A phenylalanine, set in a loop between an arginine and an aspartate, was the most distinctive residue of the site on CbuG_1898, a nucleotide-binding protein from Coxiella burnetii. The starting design was a 74-residue minibinder that faced this site with two helices. All structures and binding outcomes here were computed predictions, not measurements.

Target sequence: MPSFDIQSELNKHEVSNAVDQANREVATRFDFKGSGATYKYEGNSITLQAETDFQLKQMIDILQNKFAKRQIDVAHMKLEDPIIQHKSAQQTVMLLEGIDQTAAKKIIKLIKDQKLKVQAAIQGEKVRVTGKKRDDLQSVIGLLKEQEIGLPLQFDNFRD

Starting binder: MESPEERRRRIKEAAKEMIERLQAMQEFLYEQAERYMADPSKSEEAKRRFMRQVEAIMEIIMKMKRQLNEVLQQ

The predicted pose of the binder on its target:
């Protein structure tokens, strides 16, 4: 029976590659020369270190561009407030993943309200959608792309 | 008649296009800035004044991109 997963996940390798590209850009750009600006990706966060608040703003902009180029939705980023001191600036970017129960129930209700011939069930931090017709599954995807759920969604793990 | 969902999608598409245009403007400005800063005929004072102007423009563009990204997340 055809199925797929609704998820809100990051590809860790693509995130790491985006961070590497961001680090290479700040290492070579003339306006960061001598600044020691760096990104450090650990666990579920990216820490930015720079000398000024303006440099942090530029680094966020660079990072978001690298995410976009690798098709990583920037809505996964939650920017914490920067810490600005004399000649030192730091900012943490949290990387948000998973669909919590509140969001999952909202997604399931949206699907149910459309009266599509599918079943949707919570599977950990994902929602699995199962149906007899692939057209019905595609209708669910179209529906969710048009709705404002409040988090970035991916549709993956298609099975027959 | 356009539904509320269709309007929201159209607004988000427009925001994505504007972000791309702003990114292209930043890249162009950065290239011009790099050329100016590498020019040996420009005094250090002229280079500092130029960079202050570049940074002011970049801050405006980055603020616009932040506002557009907020639209995408709604």
């Amino acid at each position: 029976m055809p199925s797929f997963d609704i998820q809100s996940e990051l590809n860790k390798h693509e995130v790491s590659n985006a961070v590497d590209q961001a680090n290479r850009e700040v290492a070579t750009r003339f306006d960061f020369k001598g600044s020691g600006a760096t990104y450090k990706y650990e666990g579920n966060s990216i820490t930015l270190q720079a000398e000024t608040d303006f440099q942090l703003k530029q680094m966020i902009d660079i990072l978001q561009n690298k995410f976009a180029k690798r098709q990583i939705d920037v809505a996964h980023m939650k920017l914490e407030d920067p810490i600005i001191q004399h000649k030192s600036a730091q900012q943490t970017v949290m990387l948000l993943e998973g669909i919590d129960q509140t969001a999952a129930k909202k997604i399931i209700k949206l699907i149910k309200d459309q009266k599509l011939k599918v079943q949707a069930a919570i599977q950990g931090e994902k929602v699995r959608v199962t149906g007899k017709k692939r057209d019905d599954l595609q209708s669910v995807i179209g529906l969710l792309k048009e709705q404002e759920i409040g988090l970035p969604l991916q549709f993956d793990n298609f099975r027959d | 008649m356009e539904s509320p969902e269709e309007r929201r999608r159209r607004i988000k598409e427009a925001a994505k296009e504007m972000i791309e245009r702003l990114q292209a403007m930043q890249e162009f400005l950065y290239e011009q800035a790099e050329r100016y800063m590498a020019d040996p005929s420009k005094s250090e004072e002229a280079k500092r004044r130029f960079m202050r102007q570049v940074e002011a423009i970049m801050e405006i563009i980055m603020k616009m991109k932040r506002q557009l990204n907020e639209v995408l997340q709604q």

Each candidate was made from the best design so far, called the parent, and compared with it. Changed residues always belonged to the binder.

The first candidate carried Arg9→Thr, Tyr30→His and Glu34→Asp in helix 1, where the old residues grazed target Glu146 and rested on target Arg29 and Phe30, respectively. In the complex, these changes were predicted to reduce affinity sharply. His30 hydrogen-bonded to target Arg29 and Asp34 still met target Phe30, but binder Arg8 lost target Glu148. The smaller side chains may have covered the loop less well.

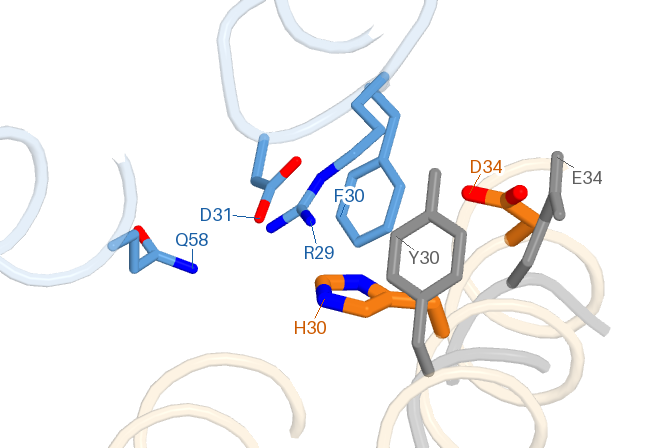
Tyr30→His and Glu34→Asp near target Arg29, Phe30 and Asp31, with old side chains gray, new ones orange and target residues blue. Dashes in these pictures mark polar contacts in a single prediction; a bond that most other predictions lack is treated as absent in the text.

Glu34→Asn, Glu59→Ile and Met62→Arg replaced a contact with target Phe30, a salt bridge to target Lys57, and a methionine lying across target Phe54, Lys57, Gln58 and Asp61. The modelled candidate looked like a far worse binder than the parent. No reliable pose emerged, perhaps because Arg62 brought positive charge toward target Lys57.

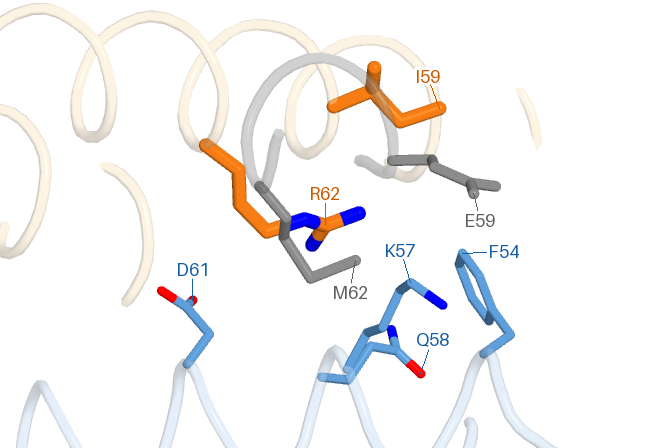
Met62→Arg and Glu59→Ile beside target Phe54, Lys57, Gln58 and Asp61.

Arg8→Trp, Glu34→Asp and Glu55→Phe altered residues touching target Glu148, Phe30 and Phe54, respectively. In the prediction, the set seemed to hurt binding badly. Phe55 reached target Asp31 and Phe54, but Trp8 found no steady partner, Asp34 only brushed target Phe30, and binder Glu59 lost its salt bridge. Those losses probably outweighed the aromatic packing.

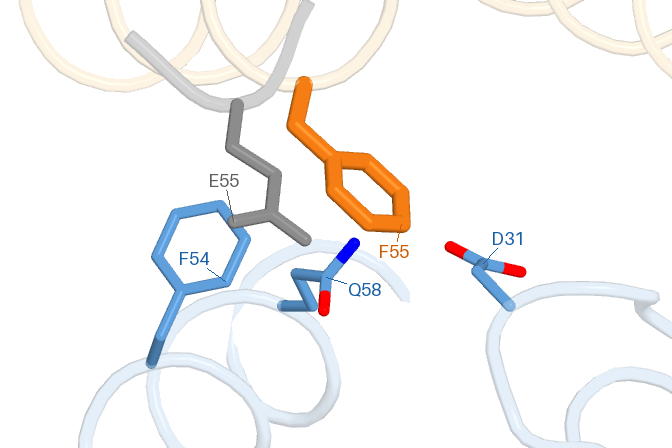
Glu55→Phe with target Asp31, Phe54 and Gln58.

Ala33→Phe and Glu34→Lys, both at positions against target Phe30, came with Glu55→Asp against target Phe54. By the model's reckoning, this was a much weaker binder than the parent. It could not be placed with confidence; a ring replacing alanine's methyl group may have crowded the target loop.

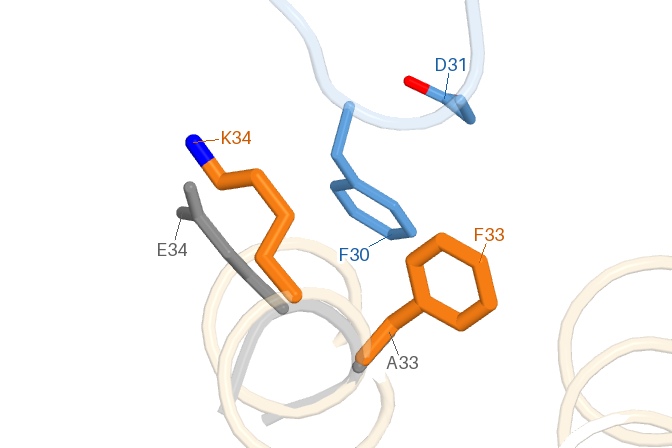
Glu34→Lys and Ala33→Phe overlaid on the parent's pose, by target Phe30 and Asp31.

Gln26→Lys, Glu55→Asp and Gln73→Met changed a hydrogen-bond partner of target Asp61 and residues resting on target Phe54 and Ala75. Predicted binding strength seemed about level with the parent, which was retained. Lys26 formed a salt bridge with target Asp61 but sat near target Arg29, so attraction and repulsion may have cancelled. Asp55 and Met73 preserved the old contacts.

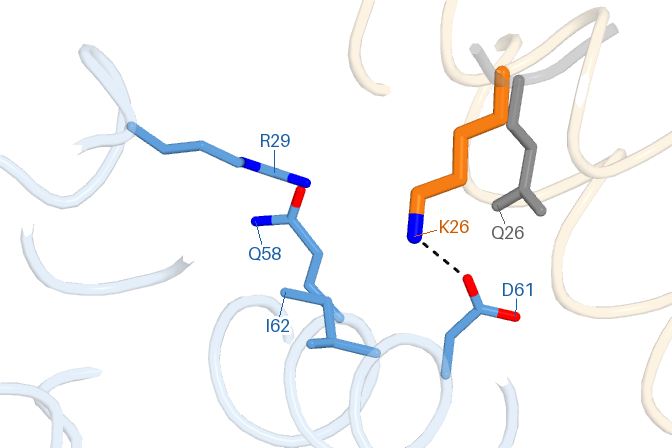
Gln26→Lys among target Arg29, Gln58 and Asp61.

Met37→Phe, Met62→Glu and Lys65→His replaced a neighbour of target Phe30, the methionine spanning the target helix, and a salt bridge to target Asp61. Together they were predicted to be strongly affinity-reducing, and the pose was uncertain. Adding an acid near target Asp61 while removing its positive partner was a plausible cause.

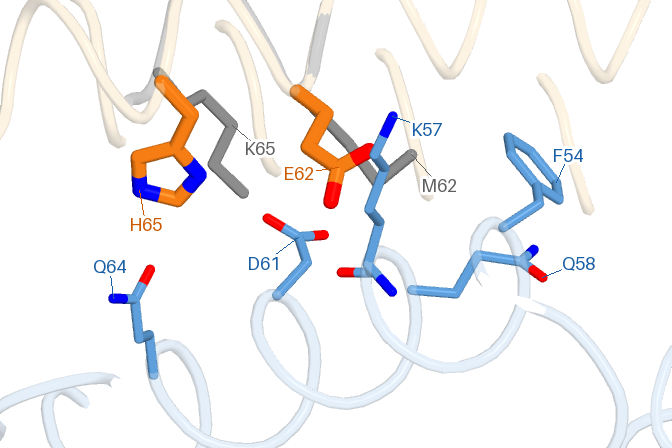
Met62→Glu and Lys65→His overlaid on the parent's pose, near target Lys57, Gln58 and Asp61.

Gln23→Leu, Lys65→His and Asn69→Lys altered a contact with target Asn65, the bridge to target Asp61, and a light touch on target Gln64 and Val74. This candidate looked far worse than the parent in the model, with no dependable placement. Histidine, shorter than lysine and mostly uncharged, probably could not sustain the bridge.

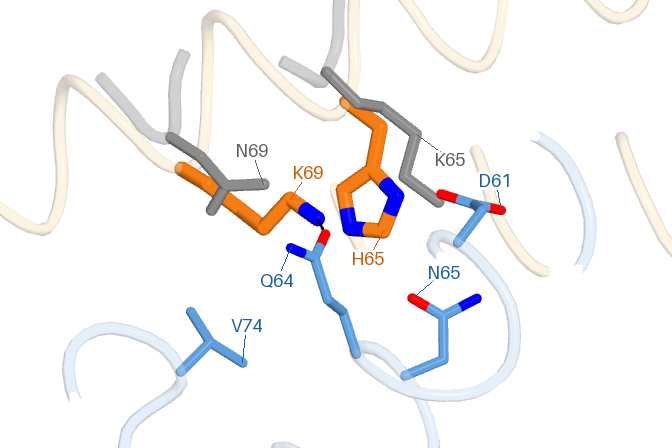
Asn69→Lys and Lys65→His with target Asp61, Gln64, Asn65 and Val74.

Gln26→Glu, Ala33→Leu and Glu59→Ser changed the partners of target Asp61, Phe30 and Lys57, respectively. The combination seemed to hurt predicted binding severely and left the contacts unresolved. Glu26 may have repelled target Asp61, or Leu33 may have been too bulky.

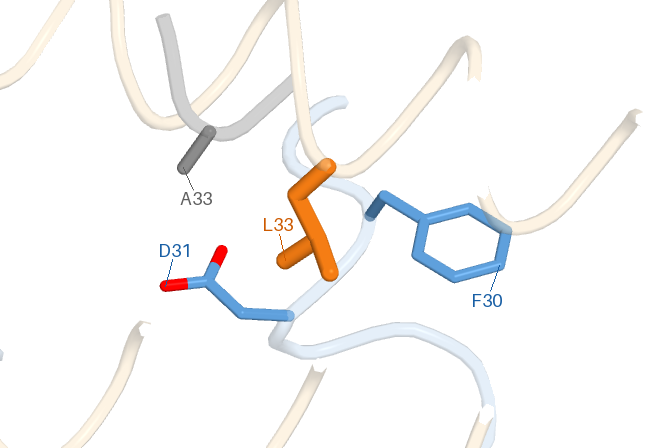
Ala33→Leu beside target Phe30 and Asp31.

Ala33→Phe and Met51→Val changed residues flanking target Phe30, while Glu59→Ile removed the acid paired with target Lys57. The model reckoned this a far weaker binder than the parent and gave no trustworthy pose. Crowding at binder position 33 again fitted, although that position was never changed alone.

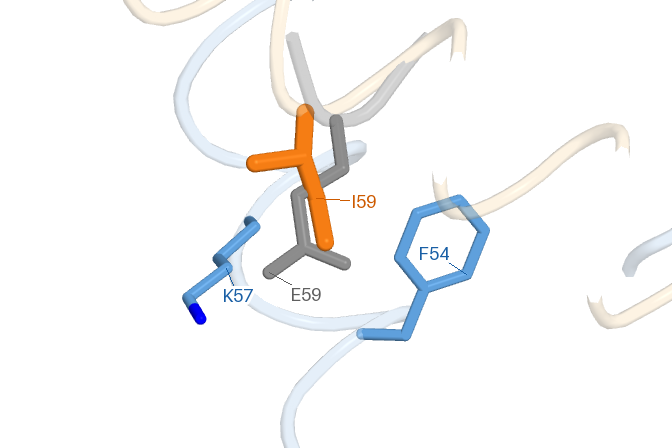
Glu59→Ile near target Phe54 and Lys57.

Lys65→Tyr, Arg66→Trp and Gln74→Phe put aromatics in place of the bridge to target Asp61, an arginine without a steady partner, and a terminal residue grazing target Glu148. Computed binding strength seemed far lower than for the parent. The pose was unclear, but losing the lysine's charge was again a likely contributor.

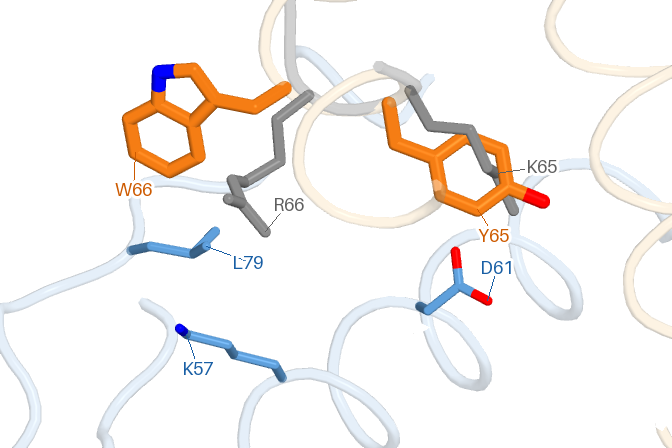
Lys65→Tyr and Arg66→Trp overlaid on the parent's pose, with target Lys57, Asp61 and Leu79.

Glu34→Lys, Glu55→Arg and Gln73→Ser changed residues lying against target Phe30, Phe54 and Ala75. In the complex, the set was predicted to enhance affinity, and it became the parent. Lys34 and Arg55 kept their aromatic partners, while Ser73 only skimmed target Ala75. Binder Glu5 now met target Glu146, whose backbone accepted a hydrogen bond from binder Arg8. Long cationic side chains may have suited the rings better than acids, though no change was isolated.

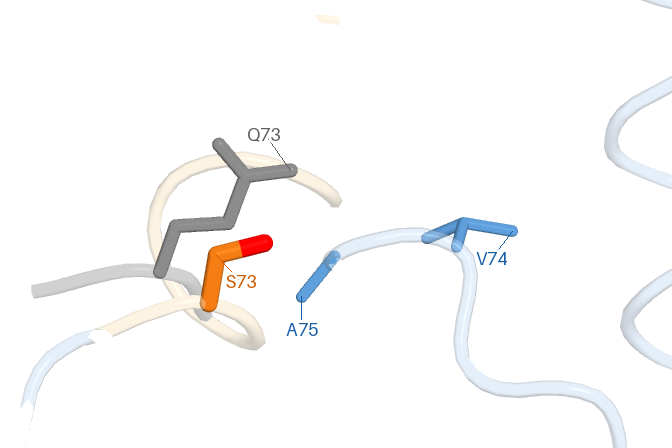
Gln73→Ser beside target Val74 and Ala75.

Glu5→Ala, Glu59→Ser and Met62→Ile replaced a contact with target Glu146, an acid meeting target Phe54 and Lys57, and the helix-spanning methionine. The modelled candidate looked neither better nor worse than the parent, which stayed. Ala5 kept its contact, Ser59 grazed target Phe54, and Ile62 covered target Gln58 and Asp61. Binder Met58 settled against target Phe54, perhaps offsetting the lost salt bridge.

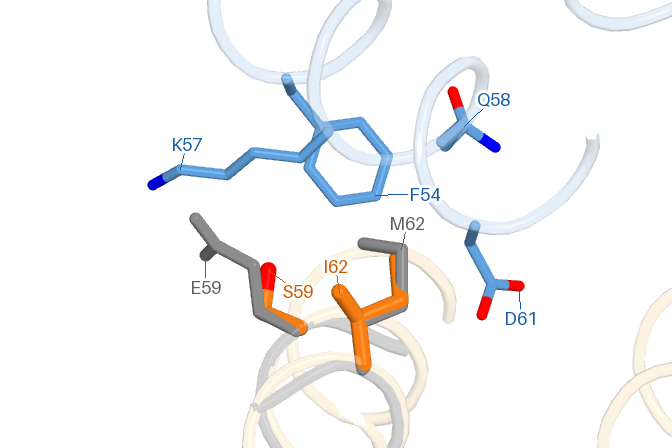
Met62→Ile and Glu59→Ser with target Phe54, Lys57, Gln58 and Asp61.

Arg8→Lys, Arg9→Tyr and Lys65→Ala altered the backbone hydrogen bond to target Glu146, a faint contact with that residue, and the bridge to target Asp61. These seemed to hurt predicted binding greatly, leaving no credible pose. Alanine could offer neither lysine's charge nor its reach, a possible explanation.

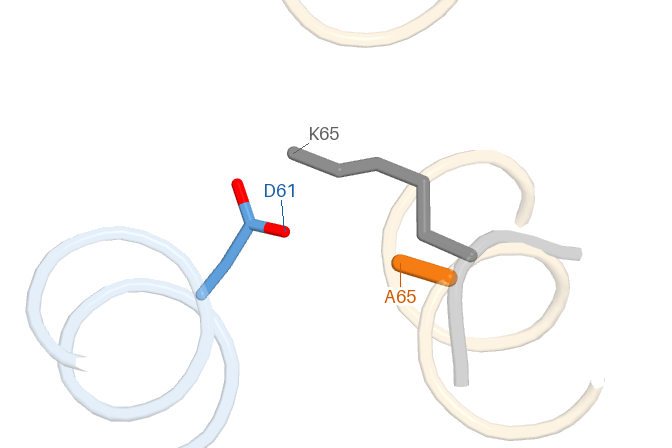
Lys65→Ala overlaid on the parent's pose, beside target Asp61.

Gln26→Leu replaced the hydrogen-bond partner of target Asp61, alongside Glu59→Ser and Met62→Ile at positions that both touched target Phe54 and Lys57. By the model's reckoning, this was a stronger binder, and it became the parent. Ser59, Ile62 and Met58 made the contacts seen earlier with that pair of changes, Leu26 hardly reached target Asp61, and binder Arg8 lost its hydrogen bond. The pair's earlier neutral result pointed toward Leu26, but that candidate had also changed Glu5, and the contacts did not explain the gain.

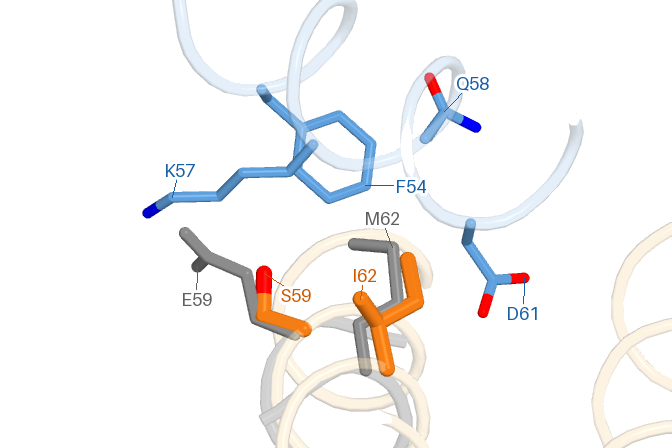
Met62→Ile and Glu59→Ser facing target Phe54, Lys57, Gln58 and Asp61.

Glu5→Lys and Gln74→Asn changed residues touching target Glu146 and Glu148, while Tyr30→Phe altered a ring that lay along target Arg29, Phe30 and Asp31 and hydrogen-bonded to that loop's backbone. Predicted binding strength seemed far below the parent's. The missing hydroxyl was a reasonable suspect, but no reliable pose was available to check.

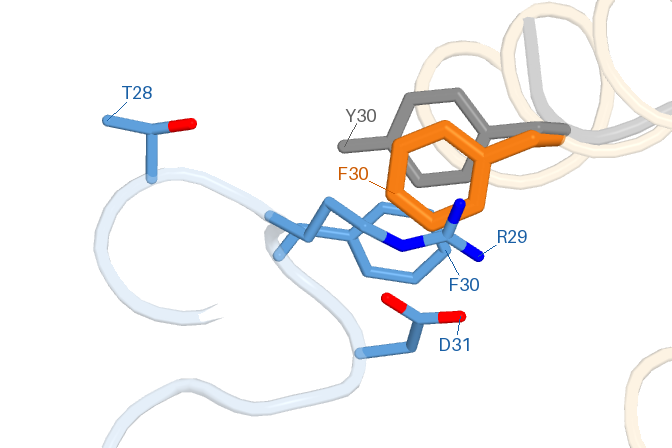
Binder Tyr30→Phe overlaid on the parent's pose, with target Thr28, Arg29, Phe30 and Asp31.

Glu5→Ala, Arg55→Lys and Ser73→Asn replaced an acid against target Glu146, a contact with target Phe54, and a serine brushing target Asp73, Val74 and Ala75. The set was predicted to be roughly affinity-neutral and was not kept. Ala5 and Lys55 held their contacts, Asn73 rested on target Ala75, and binder Arg9 bridged to target Glu146. Lysine apparently served about as well as arginine beside the ring.

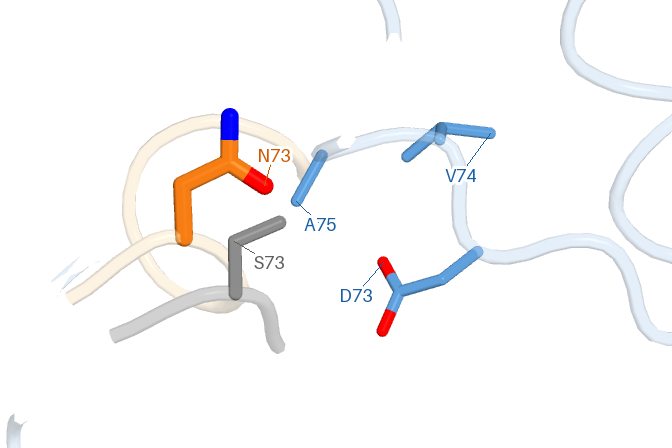
Binder Ser73→Asn near target Asp73, Val74 and Ala75.

Arg8→Met, Arg55→His and Ile62→Leu changed residues that grazed target Glu146, lay on target Phe54, and covered target Gln58 and Asp61. The modelled candidate looked like a much worse binder than the parent. His55 kept its partner, Leu62 additionally reached target Phe54 and Lys57, and binder Lys12 bridged to target Glu148, which Met8 brushed. However, binder Glu5, Asn69 and Gln74 lost their packing, suggesting a shift that loosened both ends of the chain.

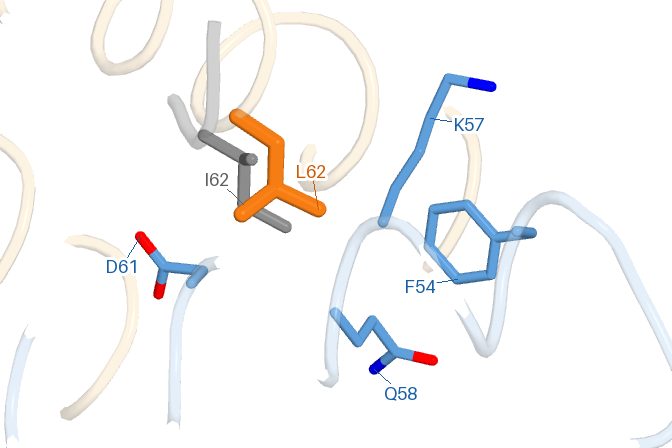
Ile62→Leu against target Phe54, Lys57, Gln58 and Asp61.

The best design overall combined Gln26→Leu, Glu34→Lys, Glu55→Arg, Glu59→Ser, Met62→Ile and Gln73→Ser. It had a confidently modelled interface and was predicted to bind far better than the start.

Final binder: MESPEERRRRIKEAAKEMIERLQAMLEFLYEQAKRYMADPSKSEEAKRRFMRQVRAIMSIIIKMKRQLNEVLSQ

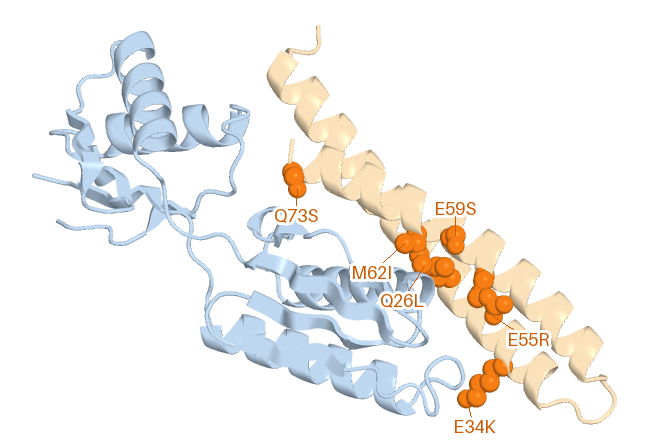
The final complex, with the target pale blue, the binder pale orange and side chains differing from the start as orange spheres.

The predictions favored a binder that surrounded target Phe30 with a hydrogen-bonding Tyr30, a small Ala33 and the long side chains of Lys34, Met37 and Met51. Against target Phe54 they favored Met58 with arginine or lysine at binder position 55. Along the target helix, they favored hydrophobic Ile62 and positive Lys65 at target Asp61, with polar Gln23 at target Asn65. The salt bridge from binder position 59 and the hydrogen bond from position 26 appeared dispensable. Because changes always came in groups, the things to avoid remained inferences: bulk at binder position 33, aspartate at 34, charge at 62, and loss of either Lys65 or the Tyr30 hydroxyl.